The target is a DUF433 domain-containing protein from an Anaerolineae bacterium. The site considered here includes an aromatic and acidic patch around F33, D36, Y37 and W43, loop residues including R23 and T30, and a largely helical stretch from F83 to Q98 that is rich in aromatic side chains.

The target sequence is: MSRETEYFSMTYIERKPNTTMYRVKGKGVTVAFLVDYIDDPEWPVARIAKAYGLTPAEIHAAWAFYYDHQAEIDEARRRNHEFYESLPSYREYFERKQRETNNEERSEER

The starting design, a 66-residue minibinder with four helices, is: MDKIIKKVLAFLFKRKPDSLNELMRDMFSKMDEAGLTDTQSAEVLQIYFENIPNKKLKKEFKEVLQ

Backbone model:
Amino acid sequence: MSRETEYFSMTYIERKPNTTMYRVKGKGVTVAFLVDYIDDPEWPVARIAKAYGLTPAEIHAAWAFYYDHQAEIDEARRRNHEFYESLPSYREYFERKQRETNNEERSEER
Amino acid sequence: MDKIIKKVLAFLFKRKPDSLNELMRDMFSKMDEAGLTDTQSAEVLQIYFENIPNKKLKKEFKEVLQ
């Protein structure tokens, strides 16, 4: 008779080497993104799953992982938010990039 | 996260852009249609690029930001 409790695990969450964001295994969706849907009455799990190509198991696993890693994930969310807010008007920045690409194609100058 | 931002993101995740130009056009067109503020638009930008699976476009976007 075994003297030890058997433990079972399933791996739903990954983090690639040299990166800081936790993601649903094999997919691009971050745990931090899914946190914004916790307790949202307009976004039941089925709607989240359909919109983002996830399973209910993956979504619930991401939330469970968040509750075990709240401080780390909350800090990562804060830092990402600060980074994007610190950029100059990114609309003007990306519209300029779009115009530069169109000019390299020279569709109007030919 | 605002309710309108979630709707914008769900729409953008259905798109399959083939180039950075197409991706940017899709994103700004939808954000303009939704009437997002600059702060809301920055949030959409942050979330969309961090969460899309297309490695090429994600890398190209990061290079533009630097």

All structures here are computed models of the complex, and all outcomes are predictions drawn from them, with nothing measured. Edits always refer to the binder. Each mutant is built from, and compared with, the best design so far, called the incumbent, which is initially the starting design.

The mutant L20D/A42P ranks far lower. Binder L20, in helix 2, has no stable contact with the target, and A42, in helix 3, only grazes target Y84. The mutant cannot be placed with confidence. Proline may disrupt helix 3, or aspartate may cost the fold a hydrophobic side chain, but the two effects cannot be separated.

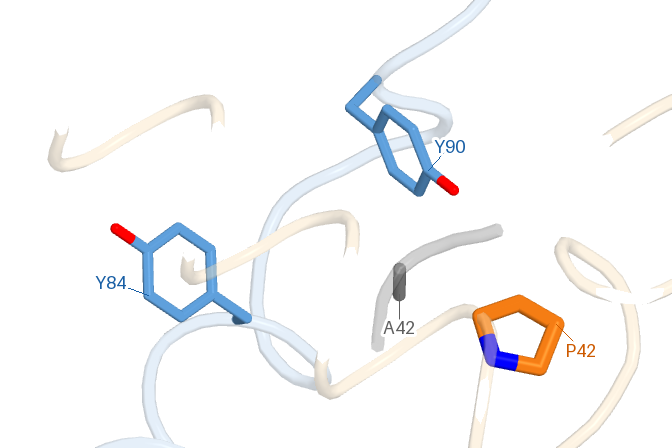
A42P near target Y84 and Y90, with the mutant laid onto the earlier pose, the old side chain in gray, the new one in orange and target residues in blue. Dashes in these pictures mark polar contacts in a single prediction; the text follows the consensus of the predictions, so the two can differ.

With K3E/A42M, predicted binding is reduced. Binder K3, in helix 1, forms a salt bridge with target E42, whereas the glutamate lies against target W43 and A51 in a different pose. The methionine makes only a glancing contact with target F94. Reversing a paired charge is a plausible cause, although the larger residue in helix 3 may also contribute.

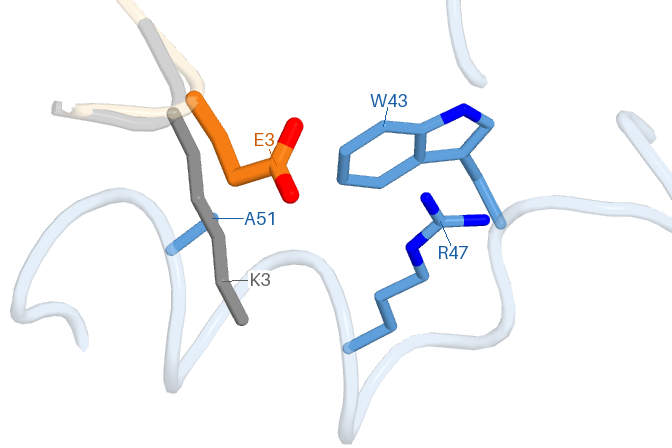
K3E with target W43, R47 and A51, the old binder laid onto the new pose.

M1D/F28A is expected to be a much weaker binder. The N-terminal M1 rests on target F33 and D36, while its replacement finds no lasting partner. In helix 2, F28 lies against target Y90, R91 and F94; alanine stays near the aromatic residues but loses R91. Both edits remove nonpolar surface from the interface, and either could explain the decline.

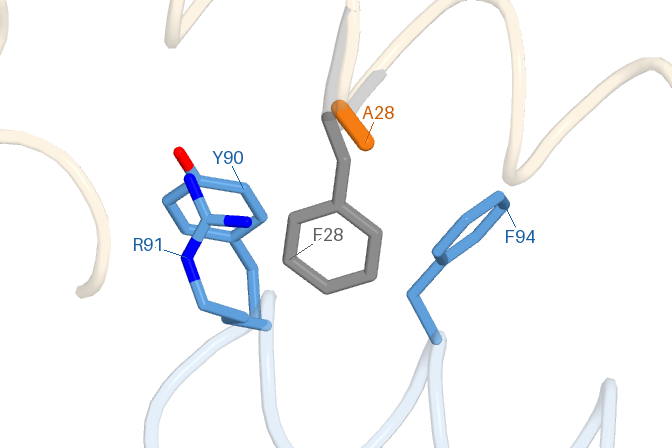
F28A with target Y90, R91 and F94.

E43K leaves predicted binding essentially unchanged. Binder E43, in helix 3, sits near the like-charged target D36, while the lysine just brushes target H81, and binder M1 gains contact with target Y37. Relieving the apparent repulsion seems to matter little here, and the edit is not kept.

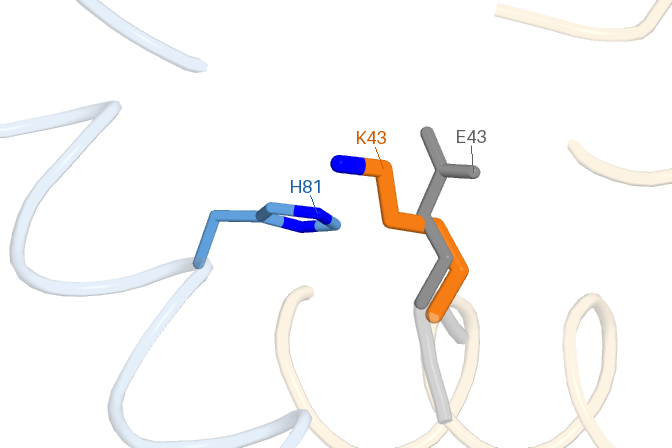
E43K beside target H81.

For N51S/L65I, predicted affinity is much lower. Binder N51, in helix 3, hydrogen-bonds to the backbone and side chain of target T30 and lies against F33. L65, in helix 4, only skims target F83 and L87. The mutant has no reliable pose. Serine may be too short to reproduce the asparagine's bonds, though the isoleucine cannot be excluded as a cause.

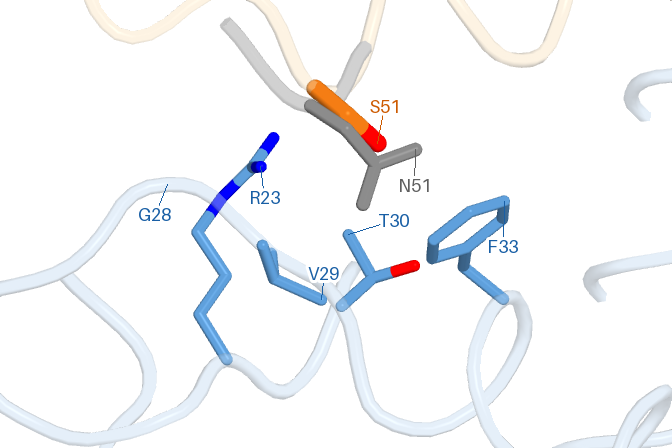
N51S with target R23, G28, V29, T30 and F33.

N51T ranks far lower, again without a dependable pose. This single edit isolates the position. Threonine can form hydrogen bonds, but it is shorter than asparagine and branches close to the backbone, which suggests that target T30 calls for the reach and geometry of the asparagine amide.

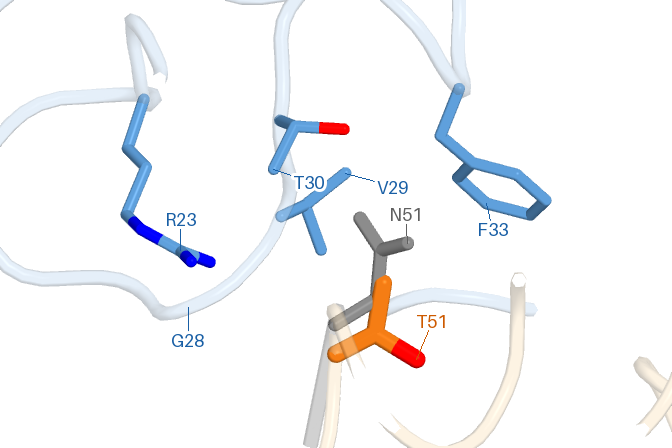
N51T, laid onto the earlier pose, with target R23, G28, V29, T30 and F33.

Predicted binding is improved by T39K. The threonine, in helix 3, has no persistent target contact, whereas the longer lysine lightly reaches target H81 and E85. A positive charge near that glutamate may help, although such faint contacts explain the gain only partly. This mutant becomes the incumbent.

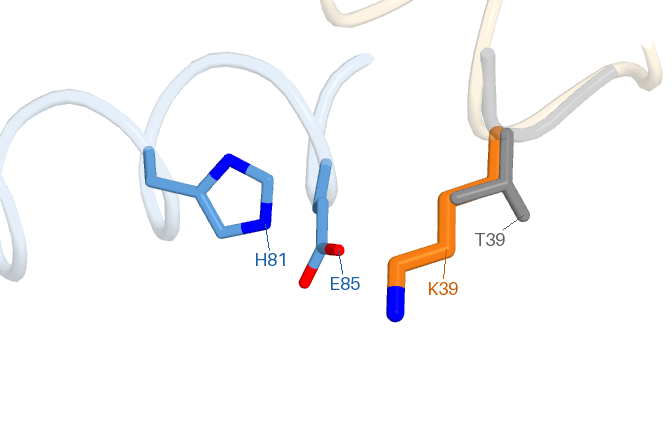
T39K with target H81 and E85.

K14E/V64Y is expected to be a stronger binder. Position 14, in helix 1, makes no stable target contact with either side chain. In helix 4, valine lies against target Y93 and F94, while tyrosine meets F94 and K97, where its ring could cover the nonpolar part of the lysine. Elsewhere, binder R25 gains target F94 and N51 gains a backbone hydrogen bond with target V29, while L65 loses target L87. Tyrosine is the more visible candidate, but is not isolated. Both edits are carried forward.

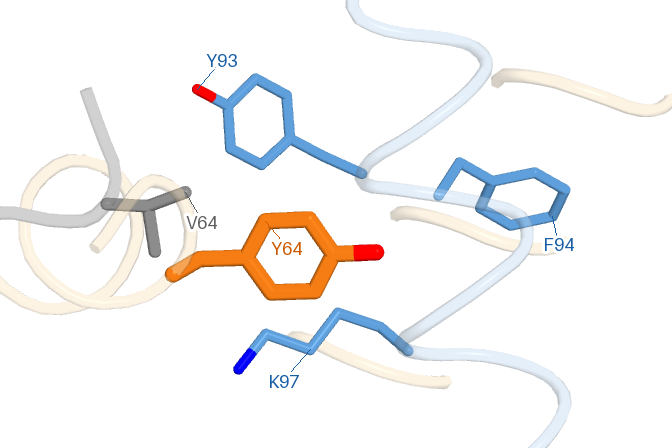
V64Y with target Y93, F94 and K97.

K3E/N51H ranks far lower. The glutamate hydrogen-bonds to target W43, but gives up the salt bridge with target E42 and approaches the acidic D40. Histidine retains the hydrogen bonds to target T30 yet loses the backbone bond with V29. The pose shifts, and binder A10, R25 and F28 lose contact with target W43, F94 and R91, respectively. Charge repulsion and the bulkier ring could each be responsible.

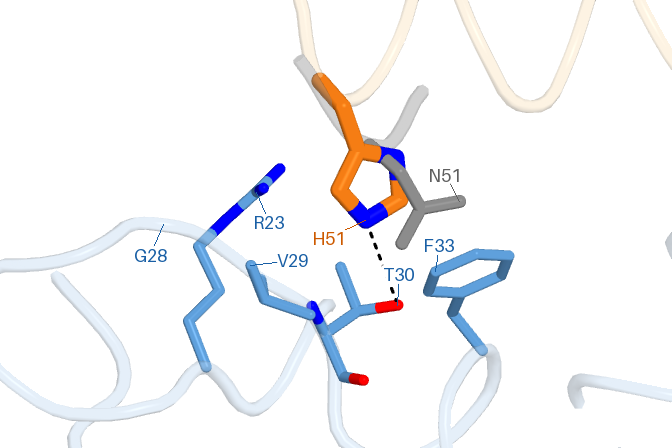
N51H with target R23, G28, V29, T30 and F33.

Predicted affinity is lower for L45F/Y64V. Phenylalanine, in helix 3, contacts target Y90 just as leucine does. Restoring valine at position 64 keeps target F94 but forfeits K97, and the contacts of binder R25 with target F94 and N51 with target V29, which arrived with the tyrosine, disappear. This is consistent with a useful tyrosine, though L45F may share the cost.

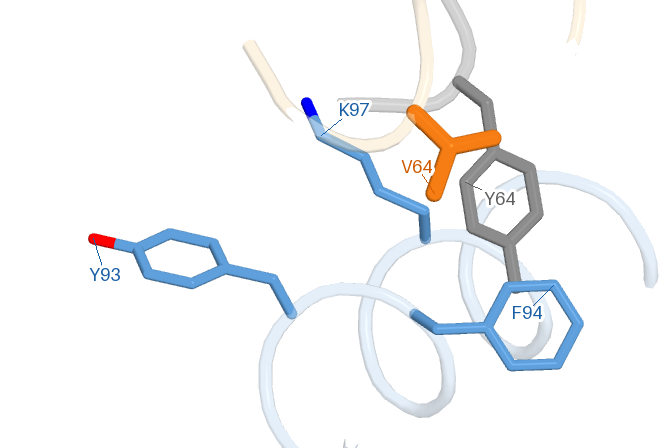
Y64V with target Y93, F94 and K97.

E50R reduces predicted binding. Binder E50, in helix 3, forms a salt bridge and a backbone hydrogen bond with target R23. Arginine preserves the backbone bond and adds a hydrogen bond to target N80, but the salt bridge is gone, and binder R25 leaves target F94. The new bond apparently does not compensate for the lost charge pair.

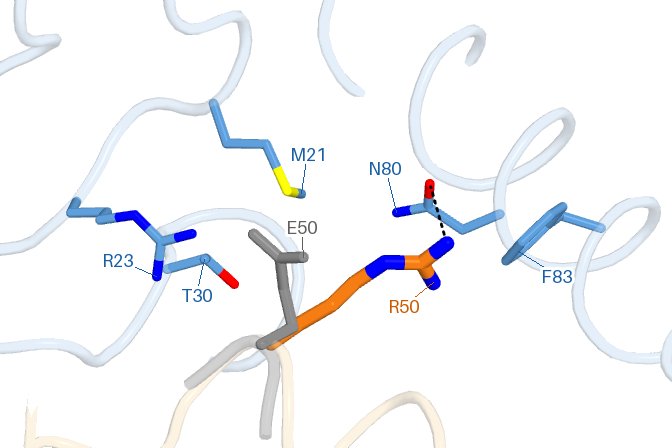
E50R with target M21, R23, T30, N80 and F83.

N21D/E43K ranks higher. Binder N21, in helix 2, hydrogen-bonds to target T101, while the aspartate has no steady partner. Position 43 lies against target Y84 as either glutamate or lysine. The contacts do not explain the gain. Since E43K alone was neutral in an earlier background, the benefit could come from N21D, the combination or the changed context. Both edits enter the incumbent.

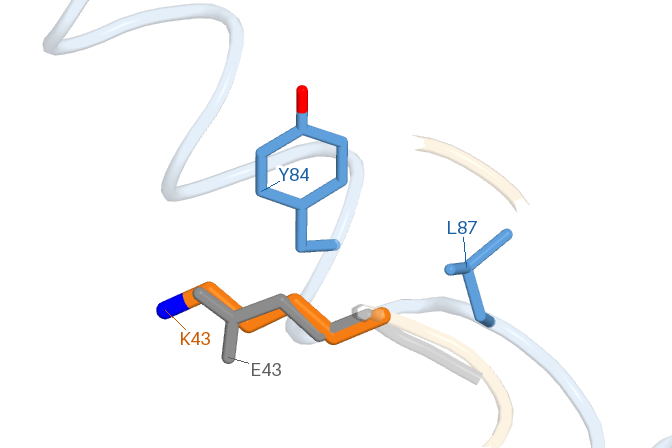
E43K with target Y84 and L87.

With F28Q/K58R, predicted affinity is much lower. Glutamine retains only target F94 from the phenylalanine's contacts with Y90, R91 and F94. In helix 4, arginine presses against target R23 and preserves the like-charge pairing already present with lysine. Binder R25 also loses target F94, and D38 loses its hydrogen bond to target S89 and its contact with R91. A polar amide probably covers this aromatic patch poorly, although the closer positive charge may hurt too.

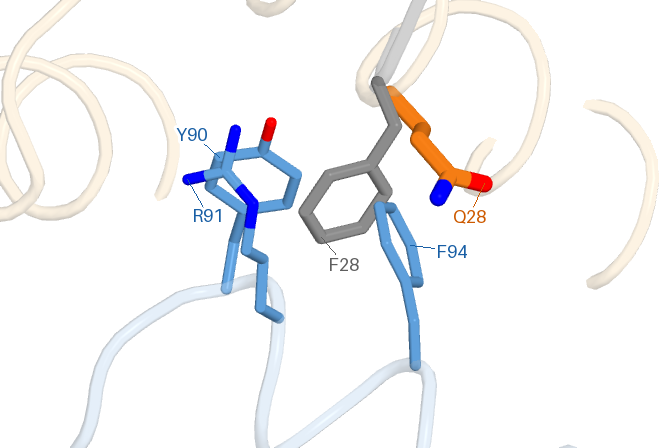
F28Q with target Y90, R91 and F94.

A42W is expected to be a much weaker binder. In the incumbent, the alanine fits against target L87 and Y90. Tryptophan extends to Y84, Y93 and F94 as well, and hydrogen-bonds to the backbone of P88. However, binder M24 and R25 lose target F94, and F28 loses target R91. The large ring seems to gain its contacts at the expense of helix 2, suggesting that this position is best left small.

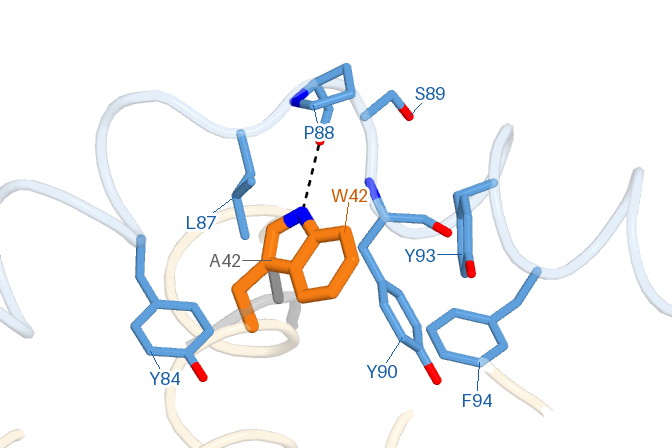
A42W with target Y84, L87, P88, S89, Y90, Y93 and F94.

Predicted binding is reduced for F13H/E50Q. Histidine, in helix 1, keeps the phenylalanine's contact with target Y52 and adds a hydrogen bond to the backbone of target A51. Glutamine keeps the backbone bond to target R23 and bonds to Y84, but loses the salt bridge and the contact with target M21. As with E50R, the missing negative charge is a likely cause, though F13H is not tested separately.

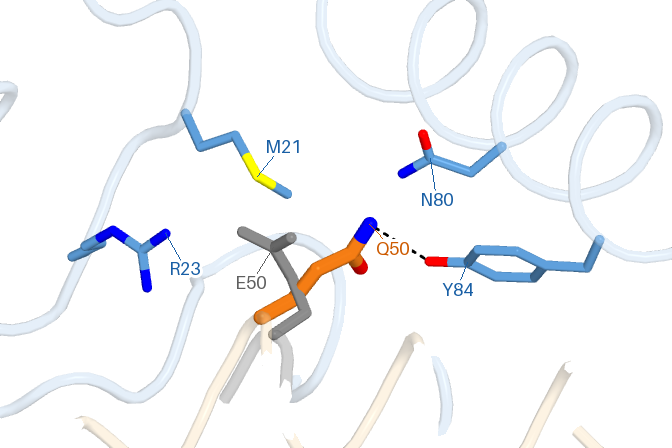
E50Q with target M21, R23, N80 and Y84.

The mutant F28S/Y64L ranks far lower. Serine holds none of the phenylalanine's contacts with target Y90, R91 and F94, and leucine only grazes target Y93, where tyrosine rested on K97. Binder R25, D38 and Q46 also lose target F94, R91 and L87, respectively. Removing both rings probably loosens the fit along this stretch, with the share of each unknown.

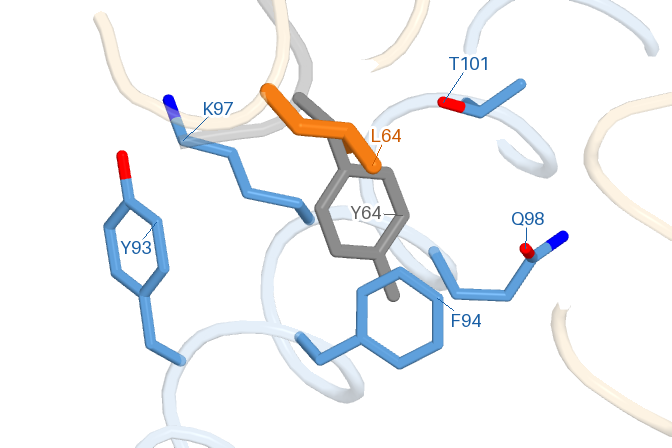
Y64L with target Y93, F94, K97, Q98 and T101.

For K6L/F28W, predicted affinity is much lower. Binder K6, in helix 1, forms a salt bridge with target D40, hydrogen-bonds to the backbone of D36 and lies along Y37 and W43. Leucine can supply neither polar interaction, and tryptophan may be too large for the phenylalanine's place against target Y90, R91 and F94. With no trustworthy pose for the mutant, both explanations remain tentative.

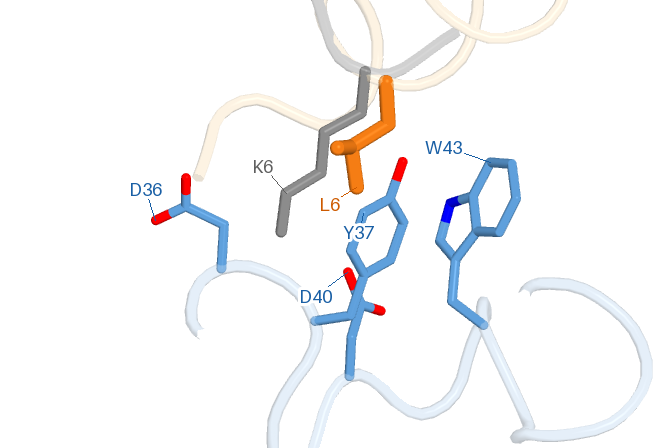
K6L with target D36, Y37, D40 and W43.

K3A/L9K greatly reduces predicted binding. Alanine loses the salt bridge to target E42. Binder L9, in helix 1, lightly touches target F33 and Y52, whereas lysine lies against F33 and forms a salt bridge with D36. The pose shifts, separating binder M1 from target F33 and D38 from target S89. The new charge pair evidently fails to offset the loss of K3, the loss of leucine, or both.

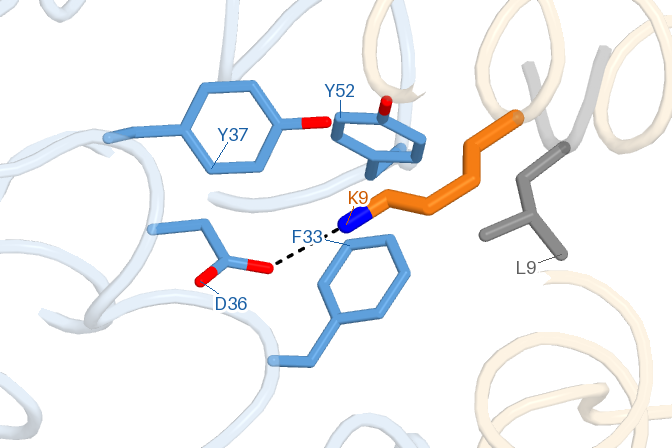
L9K with target F33, D36, Y37 and Y52.

The best design overall is therefore the incumbent carrying K14E/N21D/T39K/E43K/V64Y. It ranks far higher than the starting design, and its interface is predicted with confidence.

Its sequence is: MDKIIKKVLAFLFERKPDSLDELMRDMFSKMDEAGLTDKQSAKVLQIYFENIPNKKLKKEFKEYLQ

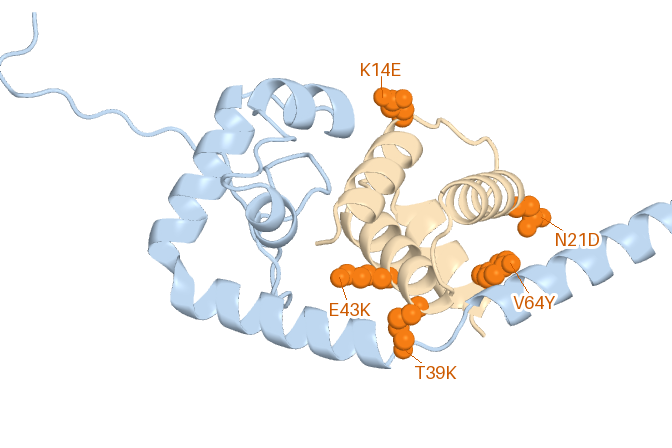
The final complex, with the target in pale blue, the binder in pale orange and the side chains that differ from the start as orange spheres.

For this target, the predictions favor a binder that keeps asparagine at position 51 against target V29, T30 and F33, glutamate at 50 opposite target R23, and alanine at 42 against target L87 and Y90. Lysine at 39, which reaches target E85 in the final model, is also favored. Each of these preferences is supported by a single-edit mutant. Paired edits further suggest phenylalanine at 28 against target Y90, R91 and F94, tyrosine at 64 against target K97, lysines at 3 and 6 facing target E42 and D40, and nonpolar side chains at 1, 9 and 13 near target F33 and Y52.

The predictions disfavor bulk at binder position 42, substitutes for asparagine at 51, and loss of the charges that pair with the target's. They also caution against judging an edit by its new contacts alone, since added hydrogen bonds or packing repeatedly accompany a lower rank when established interactions are lost.